The target was a lipid/polyisoprenoid-binding YceI-like domain-containing protein from Oceanospirillales, and the sequence used may be one domain of it.

Target sequence: MRFSIRAFIISLAVTFSSLSMADWSLQQPSSIHFLTSKNTHTTEIHHFKKFNASVNASGIAKLTIDLASVDTRIGIRDERMQEHLFETSRFSQASFEAEIPADVFAKVNAGQQTQFELKGKISLHGEQAQAGCQVIISPNKDKTITVTSITPMLIAAEDFKLVAGINKLKEIAGLKSITYTVPLNFSLSFKAD

Starting nanobody (VHH): QVQLVESGGGSVQAGGSLRLSCAASGVISSIYVMGWFRQAPGKQREFVAAIRVGSGRPYYADSVKGRFTITRDNAKNTMYLQMDSLKPEDTAVYYCNAGSLLSGRDGPPYWGQGTQVTVSS

This is the structural model for those sequences.
């Protein structure tokens, strides 16, 4: 009878070592939108159809965006952005990584809606740069959380060697200008794993 | 399961100091953040300070910044809150908190029983 308890304990210890990594997974509805302006005064809102995000047990948040999923509601423009701007055959994804501050972590665990400055690193077009925005994290009754941008994240094309691609799109479309700074907003829903 | 035990509360005159301790036991590997919250009579519980277990990076509420210091002894799994320049508005029950972003079903946050801090004028 004593041997059965020891075998059970050993089996349980093995399972703990494999489960320590990711705790929050993206769920729907979630959205990521960005703004572009052409000819100085014409502003349009676009989105990405395919992206994923997670937050692990240590509070590291990761977001990946499939750049080929860009949707401007104009198919030829989507194709031109993939080819000339993002160069999706070489760079299929953008990513963002951030550490959740410990006070935010503690407040959210205590069930408190919390506003903070999210700071992290963008990887885009083979380059990396810091970016941030104000967000609000809302813990919900159903053990989900929602993270919503309050201010936009500002993406500067020069930080990612995207100016040449923007200029190419401008030339192809016969435009006088396209903005080099892109505001991005998001509302992301997460479930506990 | 994680158990948290606070100690070090008591009474002190304004301008005085106290040091709170929070000892953690149980499944320590599931704790990534430890912190202090406080609740005065008739008020909602408010955040005071937190520390990230690995890096030891501290975070403070604006109302205590510069007066309180949070630290952690990794070997003892014990968090400390040094409270200096105490004011009557610091009077509250202080709760230790520990958590992670692990599954919310049976996991964090964990709370201690609370320890009373009273600051008289």
């Amino acid at each position: 009878m004593r041997f059965s308890i020891r075998a059970f304990i050993i089996s349980l210890a093995v399972t703990f070592s494999s489960l320590s990594m990711a705790d929050w997974s993206l769920q729907q509805p979630s959205s990521i939108h960005f703004l572009t302006s052409k000819n100085t005064h014409t502003t349009e809102i676009h989105h990405f159809k395919k992206f994923n995000a997670s937050v692990n047990a240590s509070g590291i948040a990761k977001l990946t965006i499939d750049l080929a999923s860009v949707d401007t509601r104009i198919g030829i423009r989507d194709e031109r952005m993939q080819e000339h701007l993002f160069e999706t055959s070489r760079f299929s994804q953008a990513s963002f990584e951030a550490e959740i501050p410990a006070d935010v972590f503690a407040k959210v665990n205590a069930g408190q809606q919390t506003q903070f400055e999210l700071k992290g690193k963008i990887s885009l077009h083979g380059e990396q740069a810091q970016a941030g925005c104000q967000v609000i994290i809302s813990p919900n009754k159903d053990k989900t959380i929602t993270v919503t941008s309050i201010t936009p994240m500002l993406i500067a094309a020069e930080d990612f060697k995207l100016v040449a691609g923007i200029n190419k799109l401008k030339e192809i479309a016969g435009l006088k200008s396209i903005t080099y700074t892109v505001p991005l907003n998001f509302s992301l829903s997460f479930k506990a794993d | 399961q994680v158990q948290l035990v606070e100690s070090g509360g008591g009474s002190v005159q304004a301008g005085g100091s106290l040091r709170l301790s929070c000892a953690a036991s149980g499944v320590i590997s599931s704790i990534y953040v430890m912190g202090w919250f406080r609740q005065a009579p008739g008020k909602q519980r408010e955040f005071v300070a937190a520390i990230r277990v690995g890096s030891g990076r501290p975070y403070y509420a604006d109302s205590v910044k510069g007066r309180f210091t949070i630290t952690r002894d990794n070997a003892k799994n014990t968090m400390y809150l040094q409270m200096d320049s105490l004011k009557p508005e610091d009077t509250a029950v202080y709760y230790c908190n520990a958590g992670s972003l692990l599954s919310g079903r049976d996991g964090p946050p964990y709370w201690g029983q609370g320890t009373q801090v009273t600051v008289s004028s």

The site lay on a helical stretch of the target running from A102 to A110 and on the strands and loops beside it, including W24, A57 to I60 and E99 to P101. Residues are numbered sequentially along each chain, without an antibody numbering scheme. All structures and effects were computed by comparing predicted complexes, and none was measured.

Trial 1 introduced R57->H in CDR2 and N97->V in CDR3, and computed binding went down. The binder's R57 had formed a salt bridge with the target's E99, while its N97 only grazed the target's A106. Histidine is shorter than arginine and mostly uncharged, so losing that bridge was a plausible cost. The variant could not be placed reliably, however, and either mutation could have been responsible.

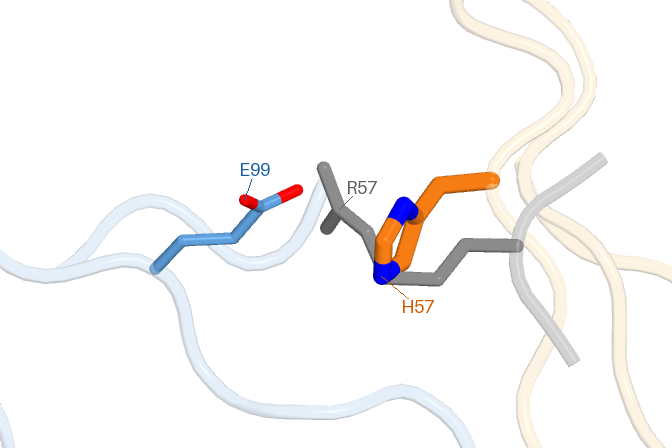
R57->H is shown near the target's E99, with the old side chain in gray, the new one in orange and target residues in blue, as in all the close-ups. Throughout, dashed lines are the polar contacts of just the one model drawn; the text goes by what most predictions agree on, which may be fewer bonds.

Trial 2 tried S55->N in CDR2, which left computed binding essentially unchanged. Neither serine nor asparagine kept up a contact with the target. Some contacts shifted elsewhere, including loss of the bridge from the binder's R57 to the target's E99, so that bridge did not appear indispensable in this design. The mutation was not kept.

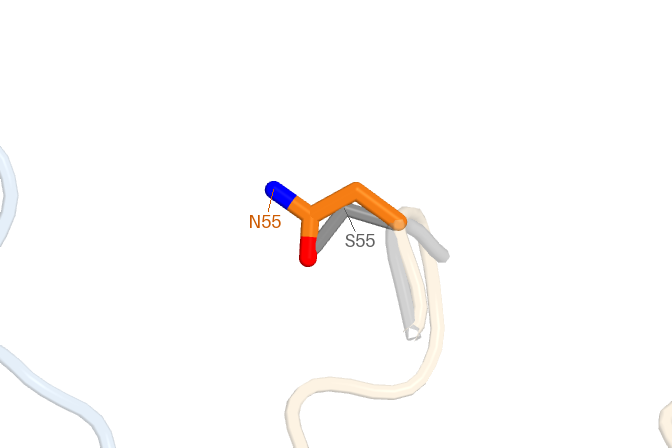
S55->N is shown with no target residue near enough to draw.

In trial 3, Y59->F in CDR2 and N97->S together lowered computed binding. The binder's Y59 had rested against the target's P101, A102 and D103, at the start of the helix. Phenylalanine keeps the ring and drops only the hydroxyl, while serine shortens a side chain that had hardly reached the target. No dependable pose emerged to show which change mattered.

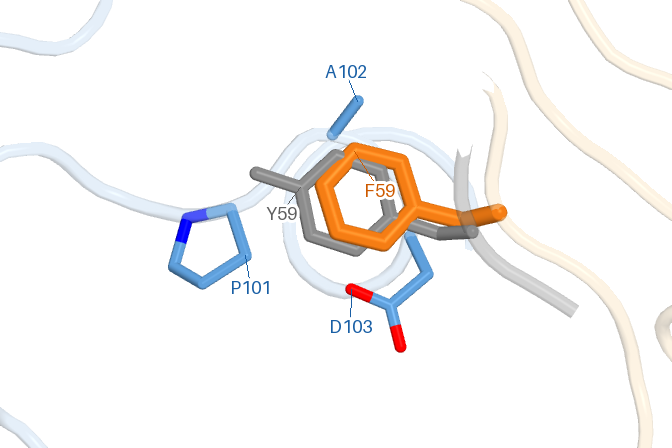
Y59->F is shown with the target's P101, A102 and D103.

Trial 4 combined N97->Y, S100->I and L102->H, all in CDR3, and computed binding fell. Beforehand, the backbone of the binder's S100 had hydrogen-bonded to the target's N109, and its L102 had lain against the target's D23 and A57. The variant's placement was too uncertain to read new contacts. It was the third such variant to lack N97, which hinted that this asparagine supported the loop's shape, although it was never changed alone.

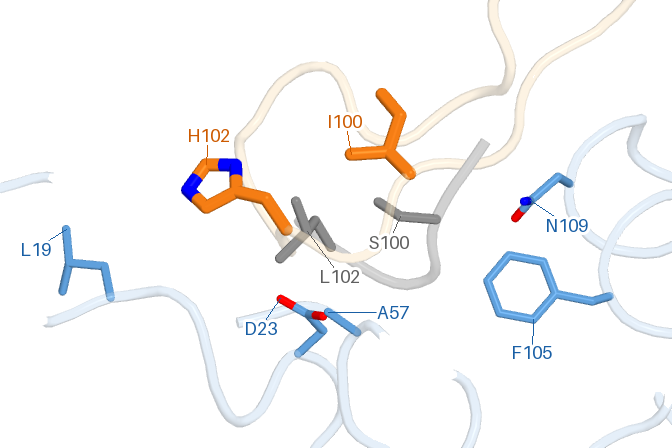
L102->H and S100->I are shown with the variant laid onto the earlier design's pose, near the target's L19, D23, A57, F105 and N109.

With L102->R alone in trial 5, computed binding went up. The arginine stayed against the target's D23 and gave up leucine's contact with the target's A57. Elsewhere, the binder's Y32 gained the target's F105 and the binder's L101 left the target's W24. A positive side chain may suit an acidic neighbor, but no salt bridge appeared, so the contacts did not fully explain the gain. This became the best design so far.

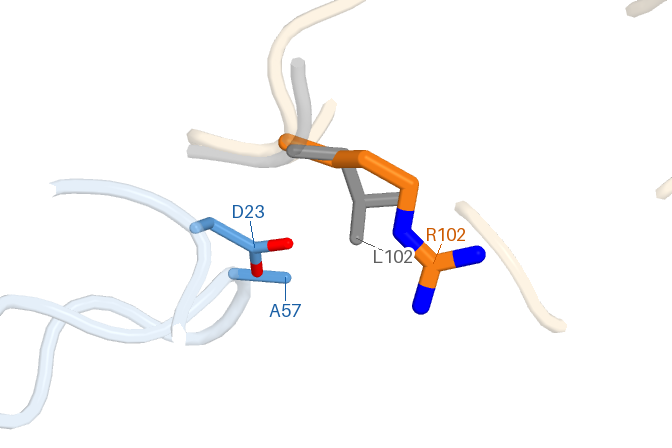
L102->R is shown beside the target's D23 and A57.

Trial 6 added R52->Y and Y59->G in CDR2 and G107->I in CDR3, and computed binding rose as the pose shifted. The binder's R52 had made a salt bridge with the target's E99 and hydrogen bonds to the backbone of S58 and I100. Tyrosine kept a bond to that I100 backbone and spread across the target's S58, G59, I100, P101, A102 and F105. A ring with a polar tip seemed well suited to this largely nonpolar patch with an accessible backbone.

On the binder, G59 retained little of the old tyrosine's contact with the helix, which may have made room for the shift, and position 107 had no lasting contact before or after. The gain belonged to the three mutations as a set, and all were carried forward.

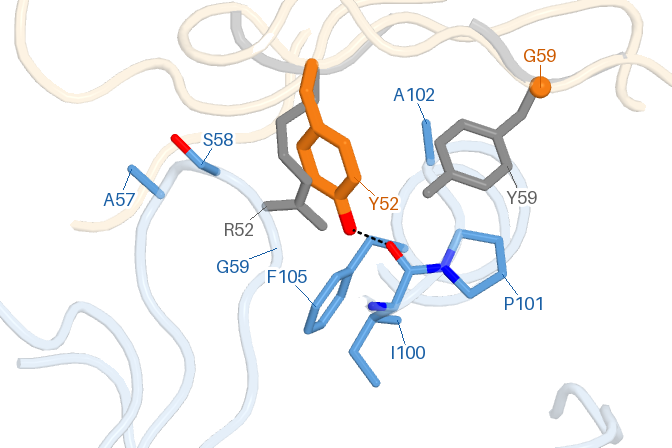
R52->Y and Y59->G are shown with the old binder laid onto the new pose, among the target's A57, S58, G59, I100, P101, A102 and F105.

Trial 7 brought V33->L in CDR1 and G54->A in CDR2, raising computed binding again. The binder's V33 had by now only skimmed the helix, whereas the longer leucine settled against the target's A102, F105 and A106. The binder's position 54 brushed the target's S58 with either residue. Better filling of a hydrophobic gap by leucine was the likelier explanation, though the mutations were not separated. Both joined the best design so far.

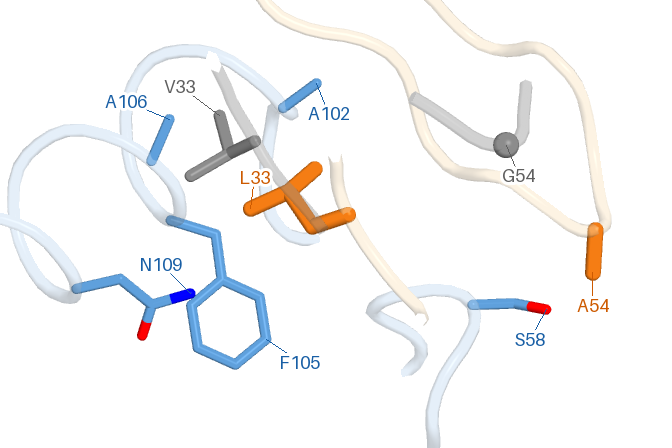
V33->L and G54->A are shown with the target's S58, A102, F105, A106 and N109.

Computed binding dropped sharply in trial 8, whose only mutation was Y52->S. The tyrosine had covered the target's S58, G59, A102 and F105 and bonded to the backbone of I100, but serine managed only a faint contact with A102. The pose moved, the binder's W111 lost the target's A110, and a new hydrogen bond from the binder's S55 to the target's E99 did not compensate. This isolated Y52 as an anchor, probably because a short side chain could neither fill the patch nor reach the backbone. Tyrosine stayed.

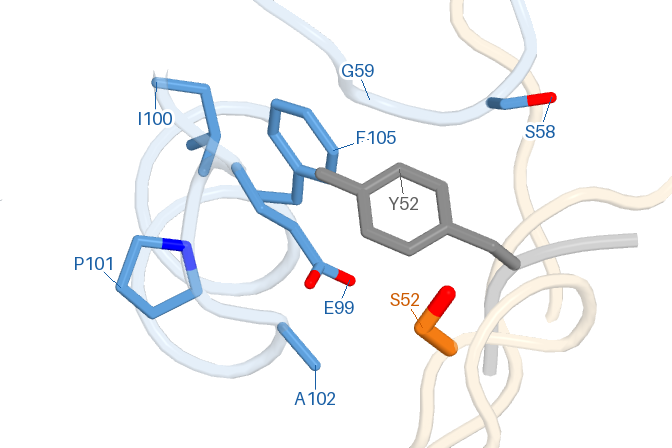
Y52->S is shown with the target's S58, G59, E99, I100, P101, A102 and F105.

Trial 9 made I31->T in CDR1, P58->K in CDR2 and L101->V in CDR3, and computed binding went down. In a shifted pose, the binder's T31 reached the target's A57, while its position 58 remained marginal. The binder's V101 traded leucine's contact with the target's W24 for D23, A57, F105 and a backbone hydrogen bond to N109. Meanwhile the binder's Y32 lost its hold on those same A57, F105 and N109 residues. The new contacts apparently did not make up for those displaced, and the mutations were dropped.

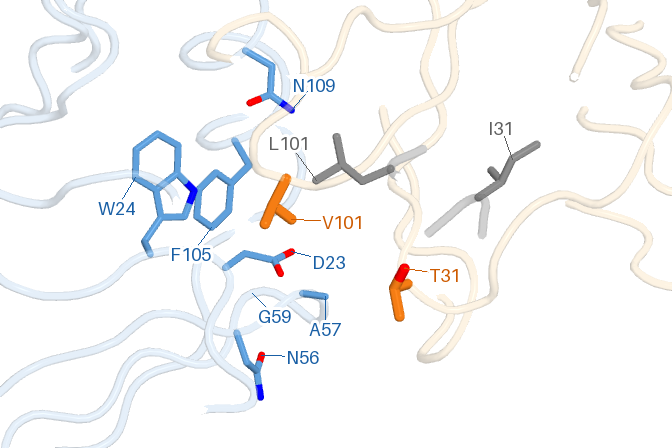
L101->V and I31->T are shown with the old binder laid onto the new pose, near the target's D23, W24, N56, A57, G59, F105 and N109.

Trial 10 paired S29->D with L33->Y in CDR1, and computed binding fell steeply. The binder's position 29 lost only a glancing contact with the target's M21. At the binder's position 33, tyrosine kept the target's A106 but lost A102 and F105, and it hydrogen-bonded to the target's N109 while the binder's Y32 ceased to. The ring was probably too large for the space leucine had filled, though the added negative charge could also have contributed.

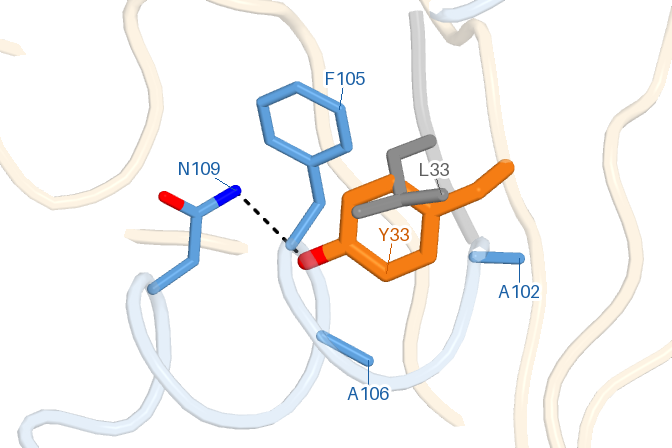
L33->Y is shown with the target's A102, F105, A106 and N109.

Trial 11 was the reversion R102->L, and computed binding held level. Neither side chain had a persistent contact with the target in this design. Whatever arginine had offered earlier seemed to depend on the earlier pose or sequence. It remained in the best design so far.

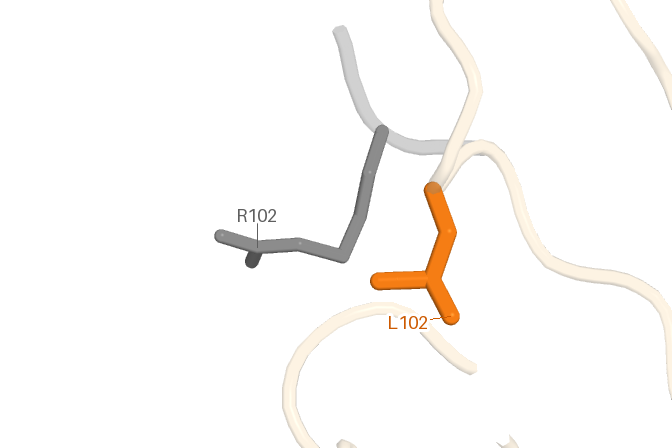
R102->L is shown with no target residue within drawing range.

In trial 12, G99->E and L101->I in CDR3 brought computed binding down. The binder's new glutamate leaned on the target's N109, which glycine had scarcely met. Isoleucine lost leucine's contact with the target's W24 and only brushed D23 and A57. The binder's Y32 and W111 also came away from the target's F105 and A110, respectively. Either branching nearer the backbone or replacing a flexible glycine could have unsettled the loop.

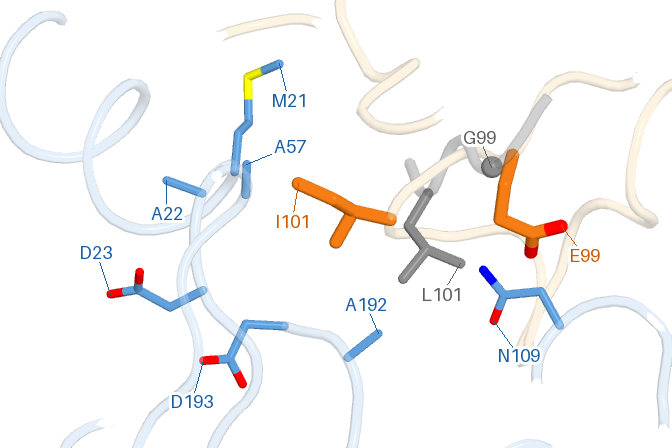
L101->I and G99->E are shown with the target's M21, A22, D23, A57, N109, A192 and D193.

Trial 13 tested P109->N in CDR3, with no appreciable change in computed binding. The binder's proline had sat against the target's N109, and the replacement hydrogen-bonded to that residue's backbone. The backbone of the binder's R105 also gained a bond to the target's K143. The polar contacts seemed to be worth about as much as the packing they replaced, and proline was retained.

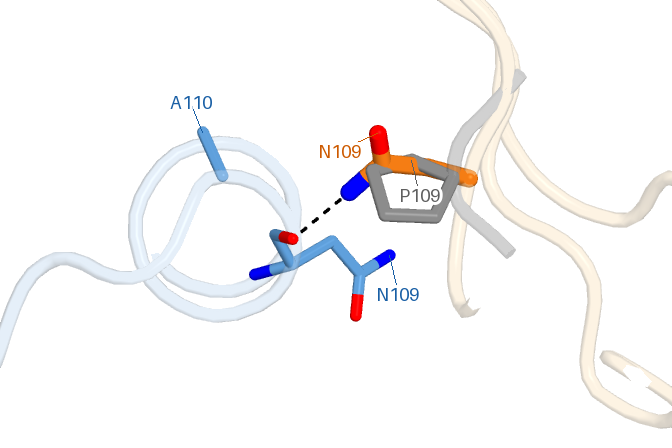
P109->N is shown next to the target's N109 and A110.

Trial 14 combined R57->Q with L101->F, and computed binding decreased. By this stage the binder's R57 both bridged to the target's E99 and hydrogen-bonded to the backbone of S58 and I100, much as the binder's R52 had at the start. The shorter, neutral glutamine lost all of these. The binder's F101 kept the target's W24 and added D23 and A57, so the lost polar network was the more evident cost, although a poor fit of the ring could not be excluded.

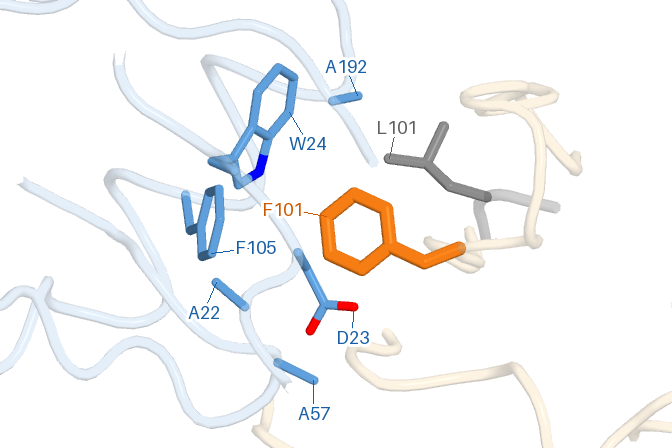
L101->F is shown with the target's A22, D23, W24, A57, F105 and A192.

Trial 15 tried S55->N on the best design so far, and computed binding stayed about where it was. Asparagine just reached the target's S58, where serine had made no regular contact. As in trial 2, this position seemed peripheral, and serine was kept.

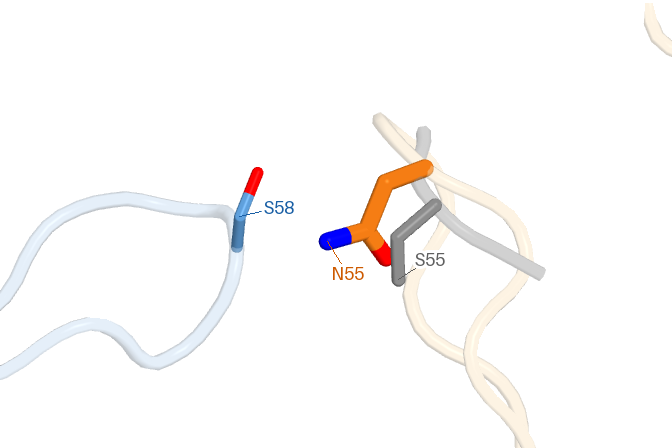
S55->N is shown near the target's S58.

Trial 16 made A50->D in CDR2, and computed binding went down by a wide margin. The binder's alanine had sat against the target's A102, a close nonpolar contact. With aspartate, the nanobody took a different pose, in which the new side chain formed a salt bridge with the target's K121. Burying a charge against the helix was presumably costly enough to disfavor the original arrangement.

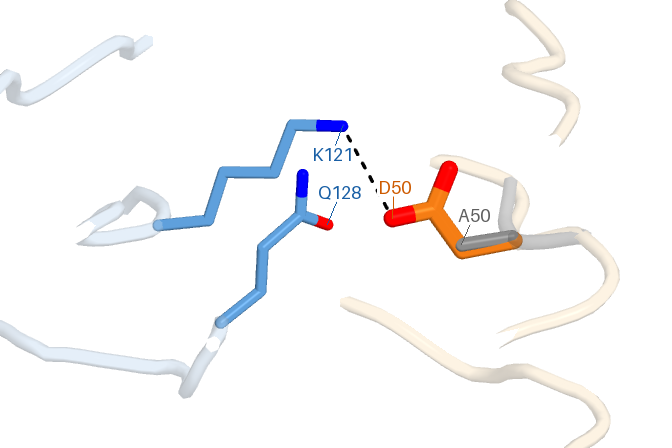
A50->D is shown with the old binder laid onto the new pose, near the target's K121 and Q128.

The best design overall came from trial 7 and carried V33->L, R52->Y, G54->A, Y59->G, L102->R and G107->I. Its computed binding was far above that of the starting nanobody, and its interface was predicted with confidence.

Final sequence: QVQLVESGGGSVQAGGSLRLSCAASGVISSIYLMGWFRQAPGKQREFVAAIYVASGRPGYADSVKGRFTITRDNAKNTMYLQMDSLKPEDTAVYYCNAGSLRSGRDIPPYWGQGTQVTVSS

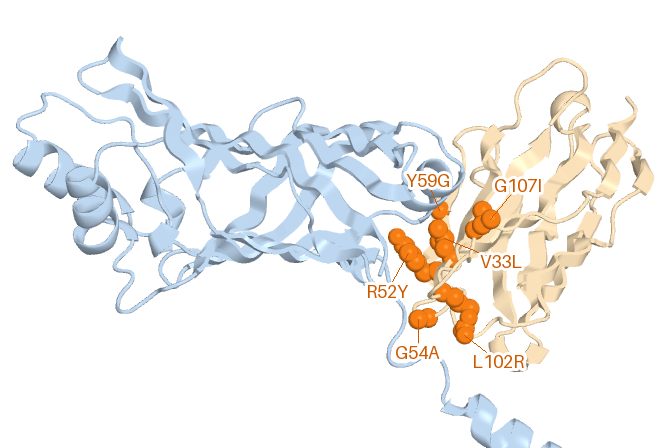
The whole final complex is shown with the target in pale blue, the binder in pale orange and the side chains that differ from the start as orange spheres.

The predictions favored a binder that covered the nonpolar face of the target's helix, at A102, F105, A106 and A110, with closely fitted side chains. On the binder, this meant a small uncharged residue at 50 and a medium aliphatic one such as leucine at 33, supported by framework residues F37, F47 and W111. The clearest preference was for tyrosine at 52, packing beside the helix and bonding to the target's I100 backbone. Evidence from combined mutations also favored a long, positive arginine at 57 facing the target's E99, leucine at 101 against the target's W24, and keeping the binder's Y32 in contact with the target's F105 and N109.

The binder's positions 55, 102 and 109 tolerated the single substitutions tried in the best design. The predictions argued most strongly against a charge at 50 or a small residue at 52, and more tentatively against a bulky ring at 33 or replacing the binder's N97. New hydrogen bonds and salt bridges did not raise computed binding when they came at the expense of the fit against the helix.